The surface that this nanobody covered on MftB, a mycofactocin system protein from Devosia, was a mostly helical patch of hydrophobic and charged side chains. All structures and outcomes here were model predictions, untested by experiment.

Target sequence: MTEIAPDTKFSSVDGIEVNRVPDGAMVYQNERERVHFLNPTALIVFELCGLNKTAGEIEAFIADAFGLDVAPTEAVKDCLASLLDEGLVVCAPSSAAP

Starting nanobody: DVQLQASGGGSVQAGGSLRLSCVASQNVFGTGLSGWYRQVPGSQRERVALIVVSTPIYAGSVEGRFTISRDNAKNSIYLQMNNLKPEDSAVYYCRAKDNNDYWGQGTQVTVSS

Here is the predicted structure of the unmutated complex.
């Protein structure tokens, strides 16, 4: 199971088409010929990955955007794990060991 | 230095409409959190409508009545406010946040019954 550290940086995968719908987006993976539905929160997480944000930055943006007192770390980590599993995003290793 | 200038406030009767504008001195709206907050004296500033990267989100009290939009070519965001109610009266502040956190000076909206 991937442990996602706060400084883990993400990127979106090439060849992803995003089509907005009333309650989120349909995301099409051209290379895999697969369609995914992302609810609004998952879409935001995906787009922040496209801006090369770290997990910690994504958590902070989500907390700020939704007016949360405590960052929703587990929900964001679960979302990032799902995006990784579906091949929509990739990550670099967390900070290097000595 | 980045400056955000909010405008478009004013007085309107209940049921009316207003359109707020926020112009930035630099291109700051496209890469993070942008949008509108409001504050009534004696209360904390509350979220109204935001665009997070490219996804708009709204406070429940304004959903269906307010629409946020962005024009990156003009370094601007807008808030179209329809079917205004007296409880929408507040100072409205625009915000742009990425690595830095910028706020506009505010524009007063007053809705009369």
């Amino acid at each position: 199971m991937t442990e996602i550290a706060p400084d883990t940086k993400f990127s979106s995968v090439d060849g992803i088409e995003v089509n907005r719908v009333p309650d989120g987006a349909m995301v099409y993976q051209n290379e895999r010929e697969r369609v995914h539905f992302l609810n609004p929160t998952a879409l935001i997480v995906f787009e922040l990955c496209g801006l090369n944000k770290t997990a910690g930055e994504i958590e902070a943006f989500i907390a700020d955007a939704f007016g949360l007192d405590v960052a929703p770390t587990e929900a964001v980590k679960d979302c990032l794990a799902s995006l990784l599993d579906e091949g929509l995003v990739v990550c670099a290793p967390s900070s290097a060991a000595p | 230095d980045v400056q955000l200038q909010a405008s478009g406030g004013g007085s309107v009767q209940a049921g009316g409409s207003l359109r707020l504008s926020c112009v930035a001195s630099q291109n700051v709206f496209g890469t993070g959190l942008s949008g509108w907050y409001r504050q009534v004296p004696g209360s904390q500033r509350e979220r109204v409508a935001l665009i997070v990267v490219s996804t708009p989100i709204y406070a429940g009290s304004v959903e269906g009545r307010f629409t946020i939009s962005r024009d990156n070519a003009k370094n601007s965001i807008y808030l179209q406010m329809n079917n205004l109610k007296p409880e929408d009266s507040a100072v409205y502040y625009c915000r742009a946040k990425d690595n830095n956190d910028y706020w506009g000076q505010g524009t007063q909206v007053t809705v009369s019954s």

Numbering ran sequentially along each chain, without an antibody scheme. The binder's CDR2 covered target I44, L48, L51, A65 and F66 and hydrogen-bonded to R20 and E47. CDR1 rested on target F61, while CDR3 formed salt bridges with target D64 and K53. Each variant was built from and compared with the working design, the best up to that point.

The first variant, T31R in CDR1 with L50F in CDR2, scored below the starting design. Arginine, like threonine, only grazed target L51 and K53, while phenylalanine lost most of leucine's packing on target A65.

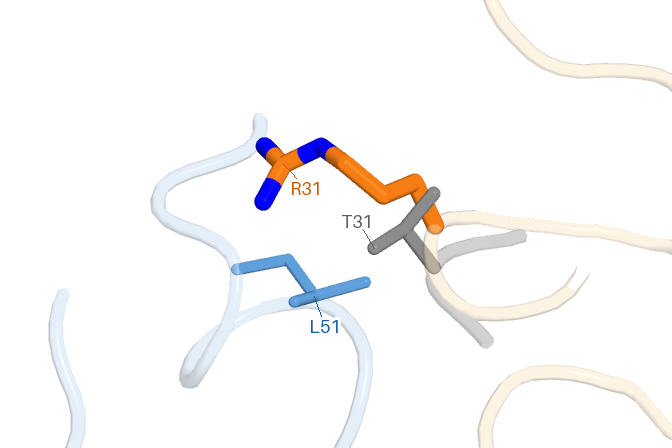
T31R is shown near target L51, with the old side chain gray, the new one orange and the target blue. Only one of the repeated predictions is pictured each time, with dashes for its possible hydrogen bonds; a bond that most other predictions lack is treated as absent in the text.

G32S with T55D also scored below the start. Binder T55 had hydrogen-bonded to target R20 and E47. Aspartate lost both bonds and put a negative charge beside E47, a likely source of repulsion. The serine in CDR1 made only glancing contacts.

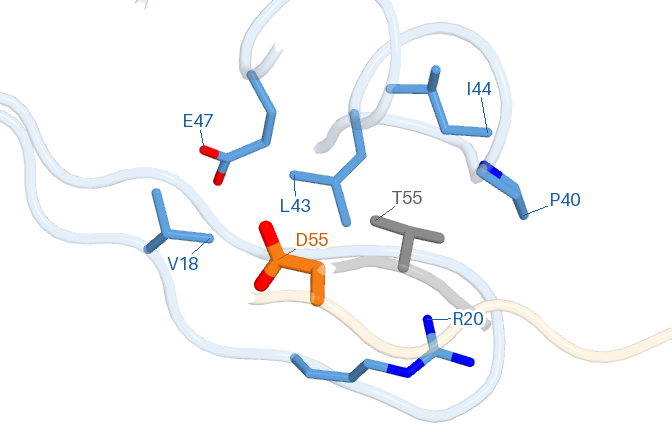
T55D is shown among target R20, L43, I44 and E47.

Pairing I57E with D98I gave a score below the working design. In CDR2, glutamate kept isoleucine's contact with target F66 but lost A65, and its charge probably suited that nonpolar spot poorly. In CDR3, the salt bridge to target K53 disappeared.

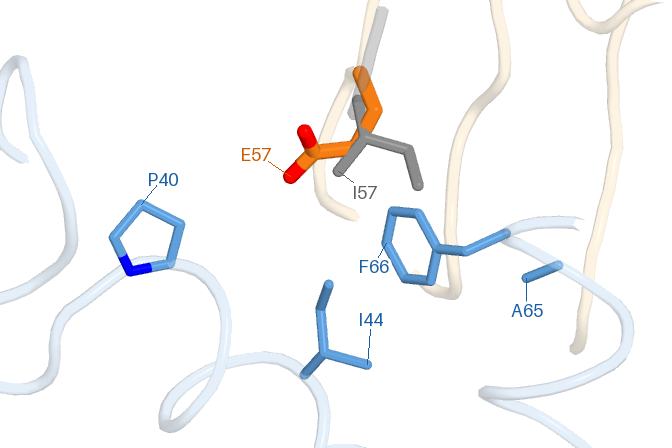
I57E appears beside target I44, A65 and F66.

The CDR2 substitutions V52T and I57V scored below the working design. Threonine traded packing on target I44 for a hydrogen bond to E47, and the shorter valine at 57 no longer reached target A65. New polar contacts apparently did not repay the lost packing.

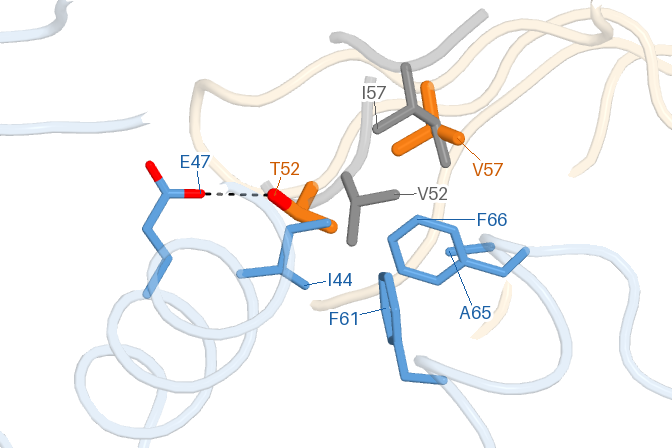
V52T and I57V are drawn with target I44, E47, A65 and F66.

G32N, R95F and K97R together scored far below the working design. The variant could not be placed reliably on the target, leaving its contacts unknown. Phenylalanine could not replace binder R95's salt bridge to target D64, which was one plausible cause.

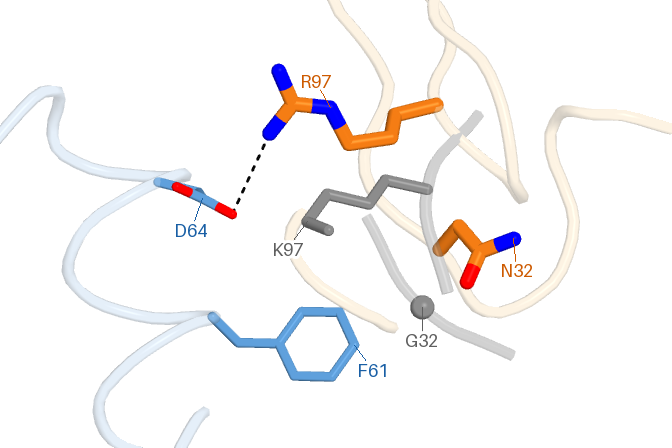
K97R and G32N appear with target F61 and D64.

T31K with D98A scored above the start and became the working design. Alanine gave up the salt bridge to target K53, but neighbouring binder K97 gained one with target D64 and packed against F61. Position 31 still only brushed the target. K97's new contacts may have explained the gain, though neither substitution was tested alone.

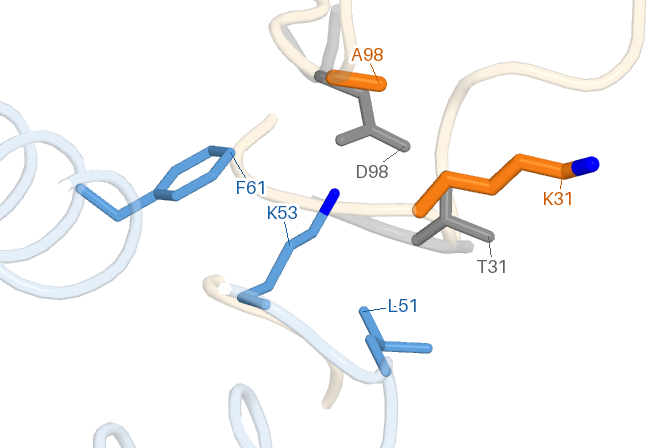
D98A and T31K are shown near target L51, K53 and F61.

Adding G30S and P56I produced a variant that scored above that design, and both were kept. Position 30 in CDR1 still skimmed target L51, and position 56 in CDR2 made no lasting contact with either residue. Binder I57 shifted its packing from target I44 to A65, but the contacts offered no clear explanation.

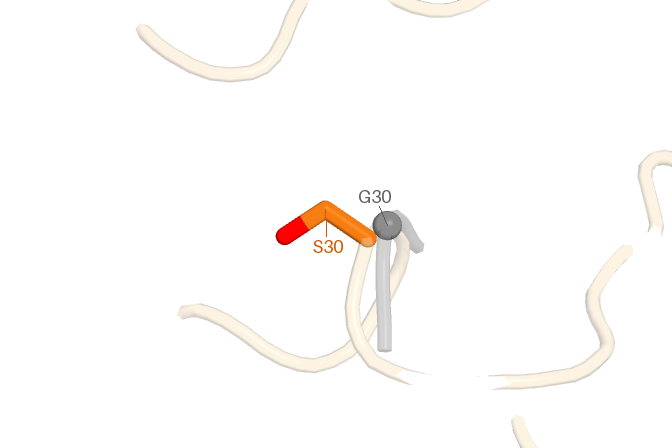
G30S is shown with no target residue close enough to draw.

L33Y, S54T and I57T scored far below the new working design. In CDR1, leucine had lain across target F61, D64 and A65; tyrosine kept F61 and hydrogen-bonded to D64 but left A65. Binder T57 also lost A65, and T54 lost serine's bond to target R20, so the cost may have been shared.

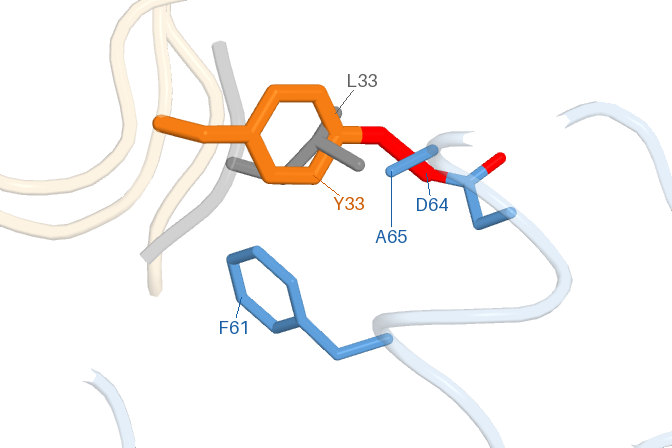
L33Y is drawn against target F61, D64 and A65.

The variant with S30N, L33F and T55E likewise scored far below the working design. Positions 30 and 33 kept their partners. Glutamate at 55 formed a salt bridge with target R20 but, like aspartate earlier, sat close to E47, again suggesting repulsion.

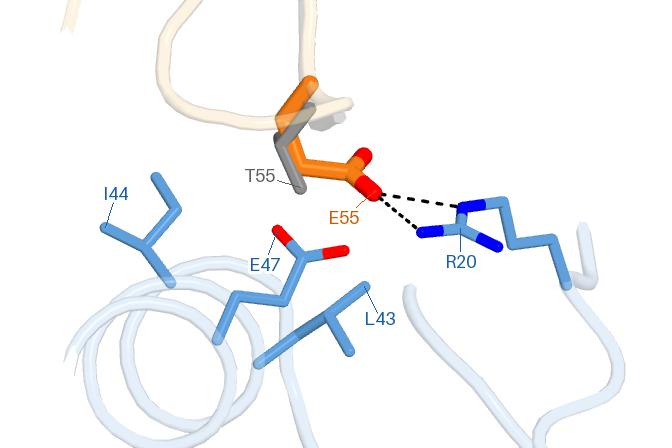
T55E appears among target R20, L43, I44 and E47.

Trimming CDR2 with V53S and S54G put the score far below the working design. Serine at 53 lost valine's packing on target L48 and L51, and glycine lost the hydrogen bonds to target R20 and E47. Both losses probably mattered.

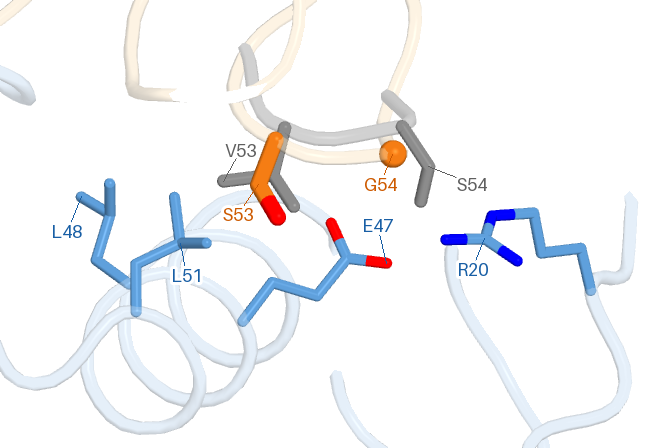
V53S and S54G are shown with target R20, E47, L48 and L51.

The aromatic pair V53F and I57Y scored far below as well. Phenylalanine kept valine's partners, while tyrosine exchanged target A65 for I44. Binder L33 lost its packing on target D64, and binder L50 on A65, as though the larger rings had shifted the nanobody.

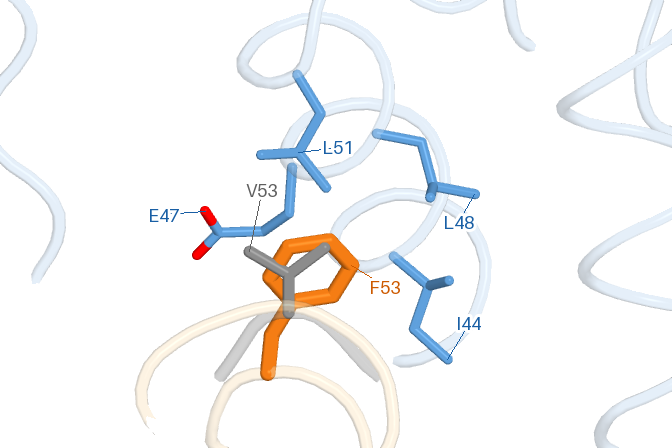
V53F is drawn beside target I44, E47, L48 and L51.

With G32W and L50E, the score fell far below the working design. No dependable binding geometry emerged. Tryptophan may have crowded the space near target L51 and F61, while glutamate put a charge where leucine had covered target A65.

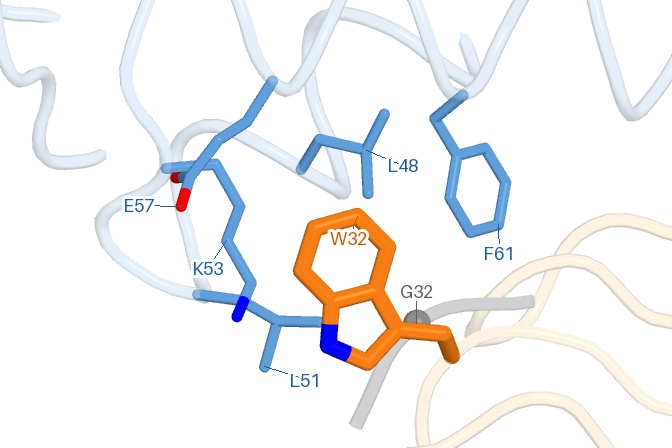
G32W appears near target L48, L51, K53 and F61.

T55L with N99F scored far below the working design. Leucine stayed on target I44 but lost threonine's hydrogen bond to E47, and binder S54 lost its bond to target R20. The phenylalanine in CDR3 hardly met the target and probably offered little in return.

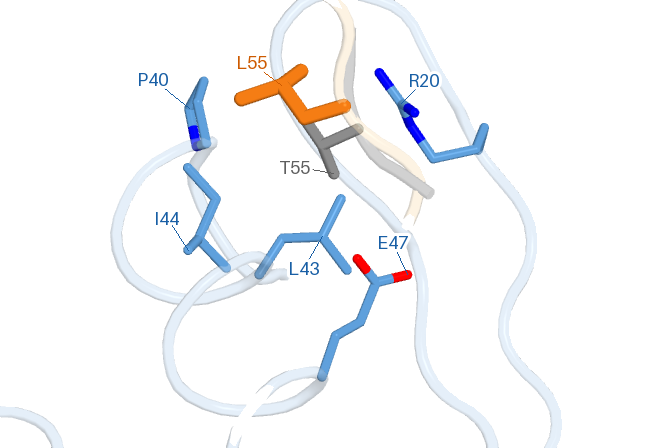
T55L is shown among target R20, L43, I44 and E47.

K31R and A98P scored below the working design. The backbone hydrogen bond that binder K31 by then made to target K53 vanished, and proline made one instead. This exchange did not readily explain the decline.

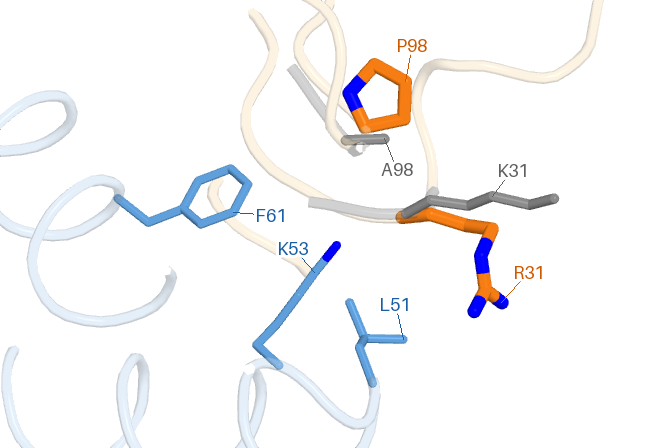
K31R and A98P are drawn with target L51, K53 and F61.

Combining L50K, T55S and R95G gave a score far below the working design. Glycine removed a salt bridge to target D64, and lysine left target A65 to form its own with D64. Serine bonded to target R20 instead of E47. Binder framework residue R47 lost its hold on target A65 and F66, so the new bridge apparently fell short of covering the losses.

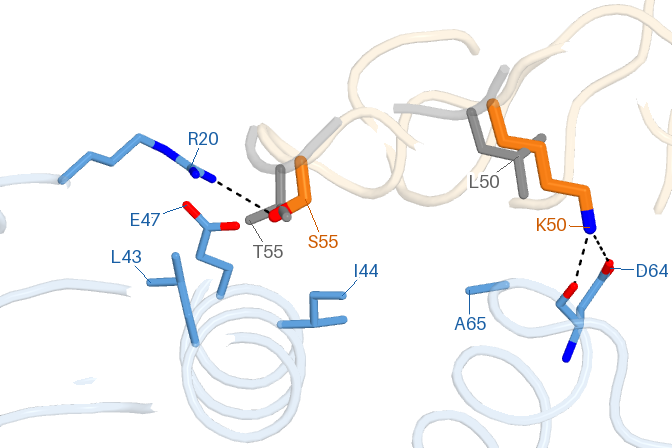
T55S and L50K appear with target R20, E47, D64 and A65.

G32W with K97Y scored far below the working design. Again, a variant with tryptophan at 32 had no reliable placement. Tyrosine also removed the charge that paired with target D64, so either substitution could have been responsible.

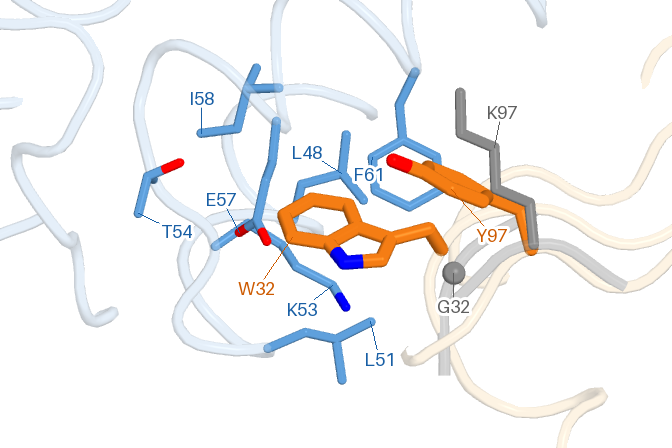
K97Y and G32W are laid onto the earlier design's pose, near target L51, K53 and F61.

A variant carrying K31L, L50W and T55S scored below the working design. Leucine preserved the backbone bond to target K53, and tryptophan both packed on target A65 and bonded to its backbone. However, serine again gave up target E47 for R20, and binder R47 moved from target A65, F66 and G67 to D64, perhaps displaced by the large ring.

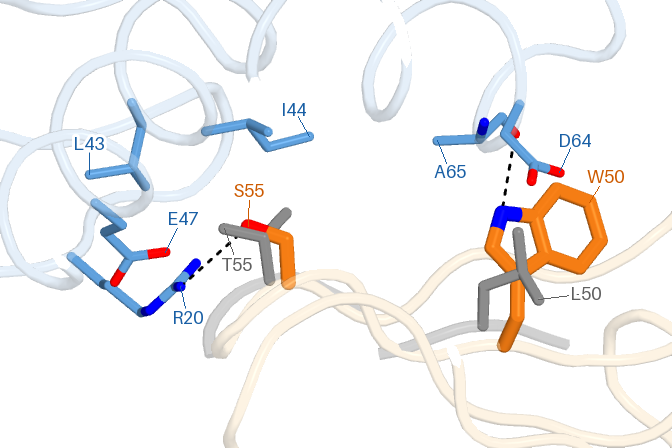
T55S and L50W are shown with target R20, E47, D64 and A65.

F29L, T55V and N100G scored above the working design and were carried forward. Positions 29 in CDR1 and 100 in CDR3 had no persistent target contact before or after. Valine, similar in shape to threonine, gave up the hydrogen bond to target E47 and packed on L43 as well as I44. A compact nonpolar group plausibly suited this spot, although the other substitutions may have contributed.

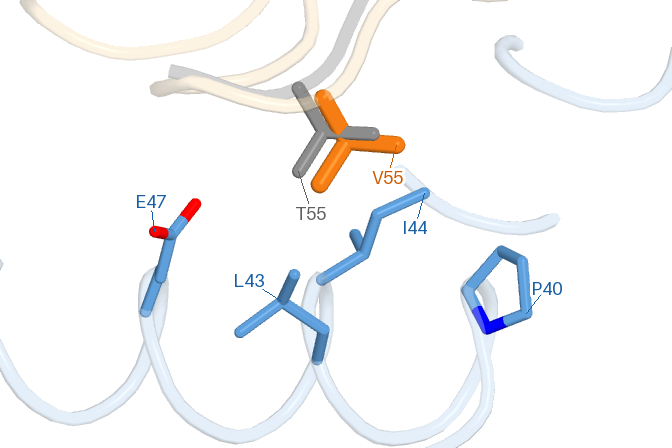
T55V is drawn beside target P40, L43, I44 and E47.

V53I, S54E and I57F scored far below this updated design. No trustworthy complex was predicted. Glutamate replaced a serine that had bonded to target E47, inviting repulsion, and the extra bulk at 53 and 57 may have hindered the fit.

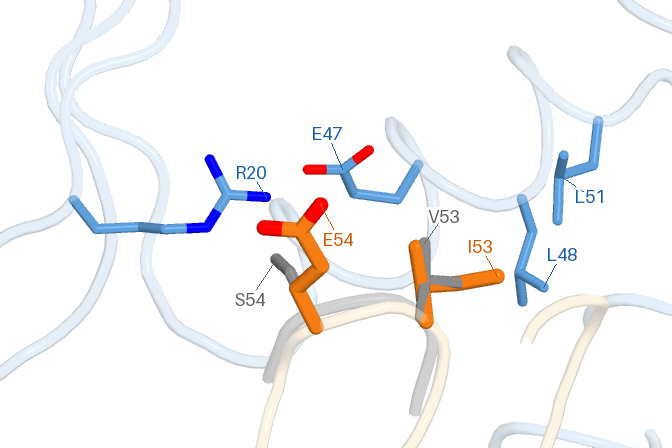
V53I and S54E appear near target R20, E47, L48 and L51.

The best design overall carried F29L, G30S, T31K, T55V, P56I, D98A and N100G. It scored far above the start, with a confidently predicted interface.

Final nanobody: DVQLQASGGGSVQAGGSLRLSCVASQNVLSKGLSGWYRQVPGSQRERVALIVVSVIIYAGSVEGRFTISRDNAKNSIYLQMNNLKPEDSAVYYCRAKANGDYWGQGTQVTVSS

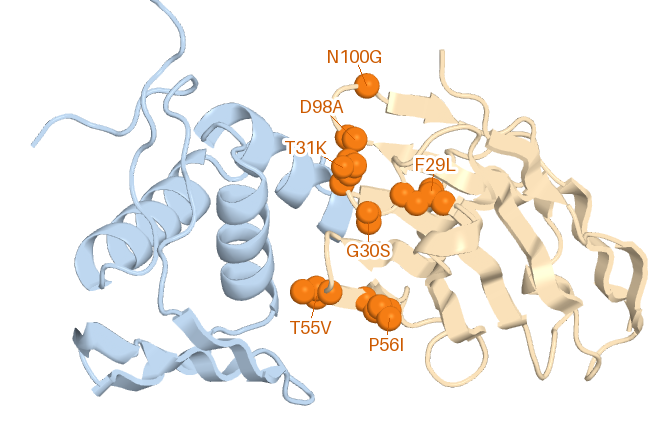
The whole final complex is shown with the target pale blue, the binder pale orange and the side chains that differ from the start as orange spheres.

Because substitutions always came in groups, the preferences of single positions remained inferences. The predictions favored modest aliphatic side chains over the target's hydrophobic surface: binder V52 on I44, V55 on L43 and I44, V53 on L48 and L51, and L33, L50 and I57 across target F61, A65 and F66. They also favored a small hydrogen-bonding serine at binder position 54 for target R20 and E47, positive residues at 95 and 97 for target D64, and framework R47 lying against target A65 to G67. The salt bridge to target K53 was dispensable.

The predictions argued against acidic binder residues near target E47, replacing binder G32 with anything larger, and stripping the charge from 95 or 97. At binder positions 50, 53 and 57, they favored keeping leucine, valine and isoleucine over the smaller, charged or aromatic replacements tried.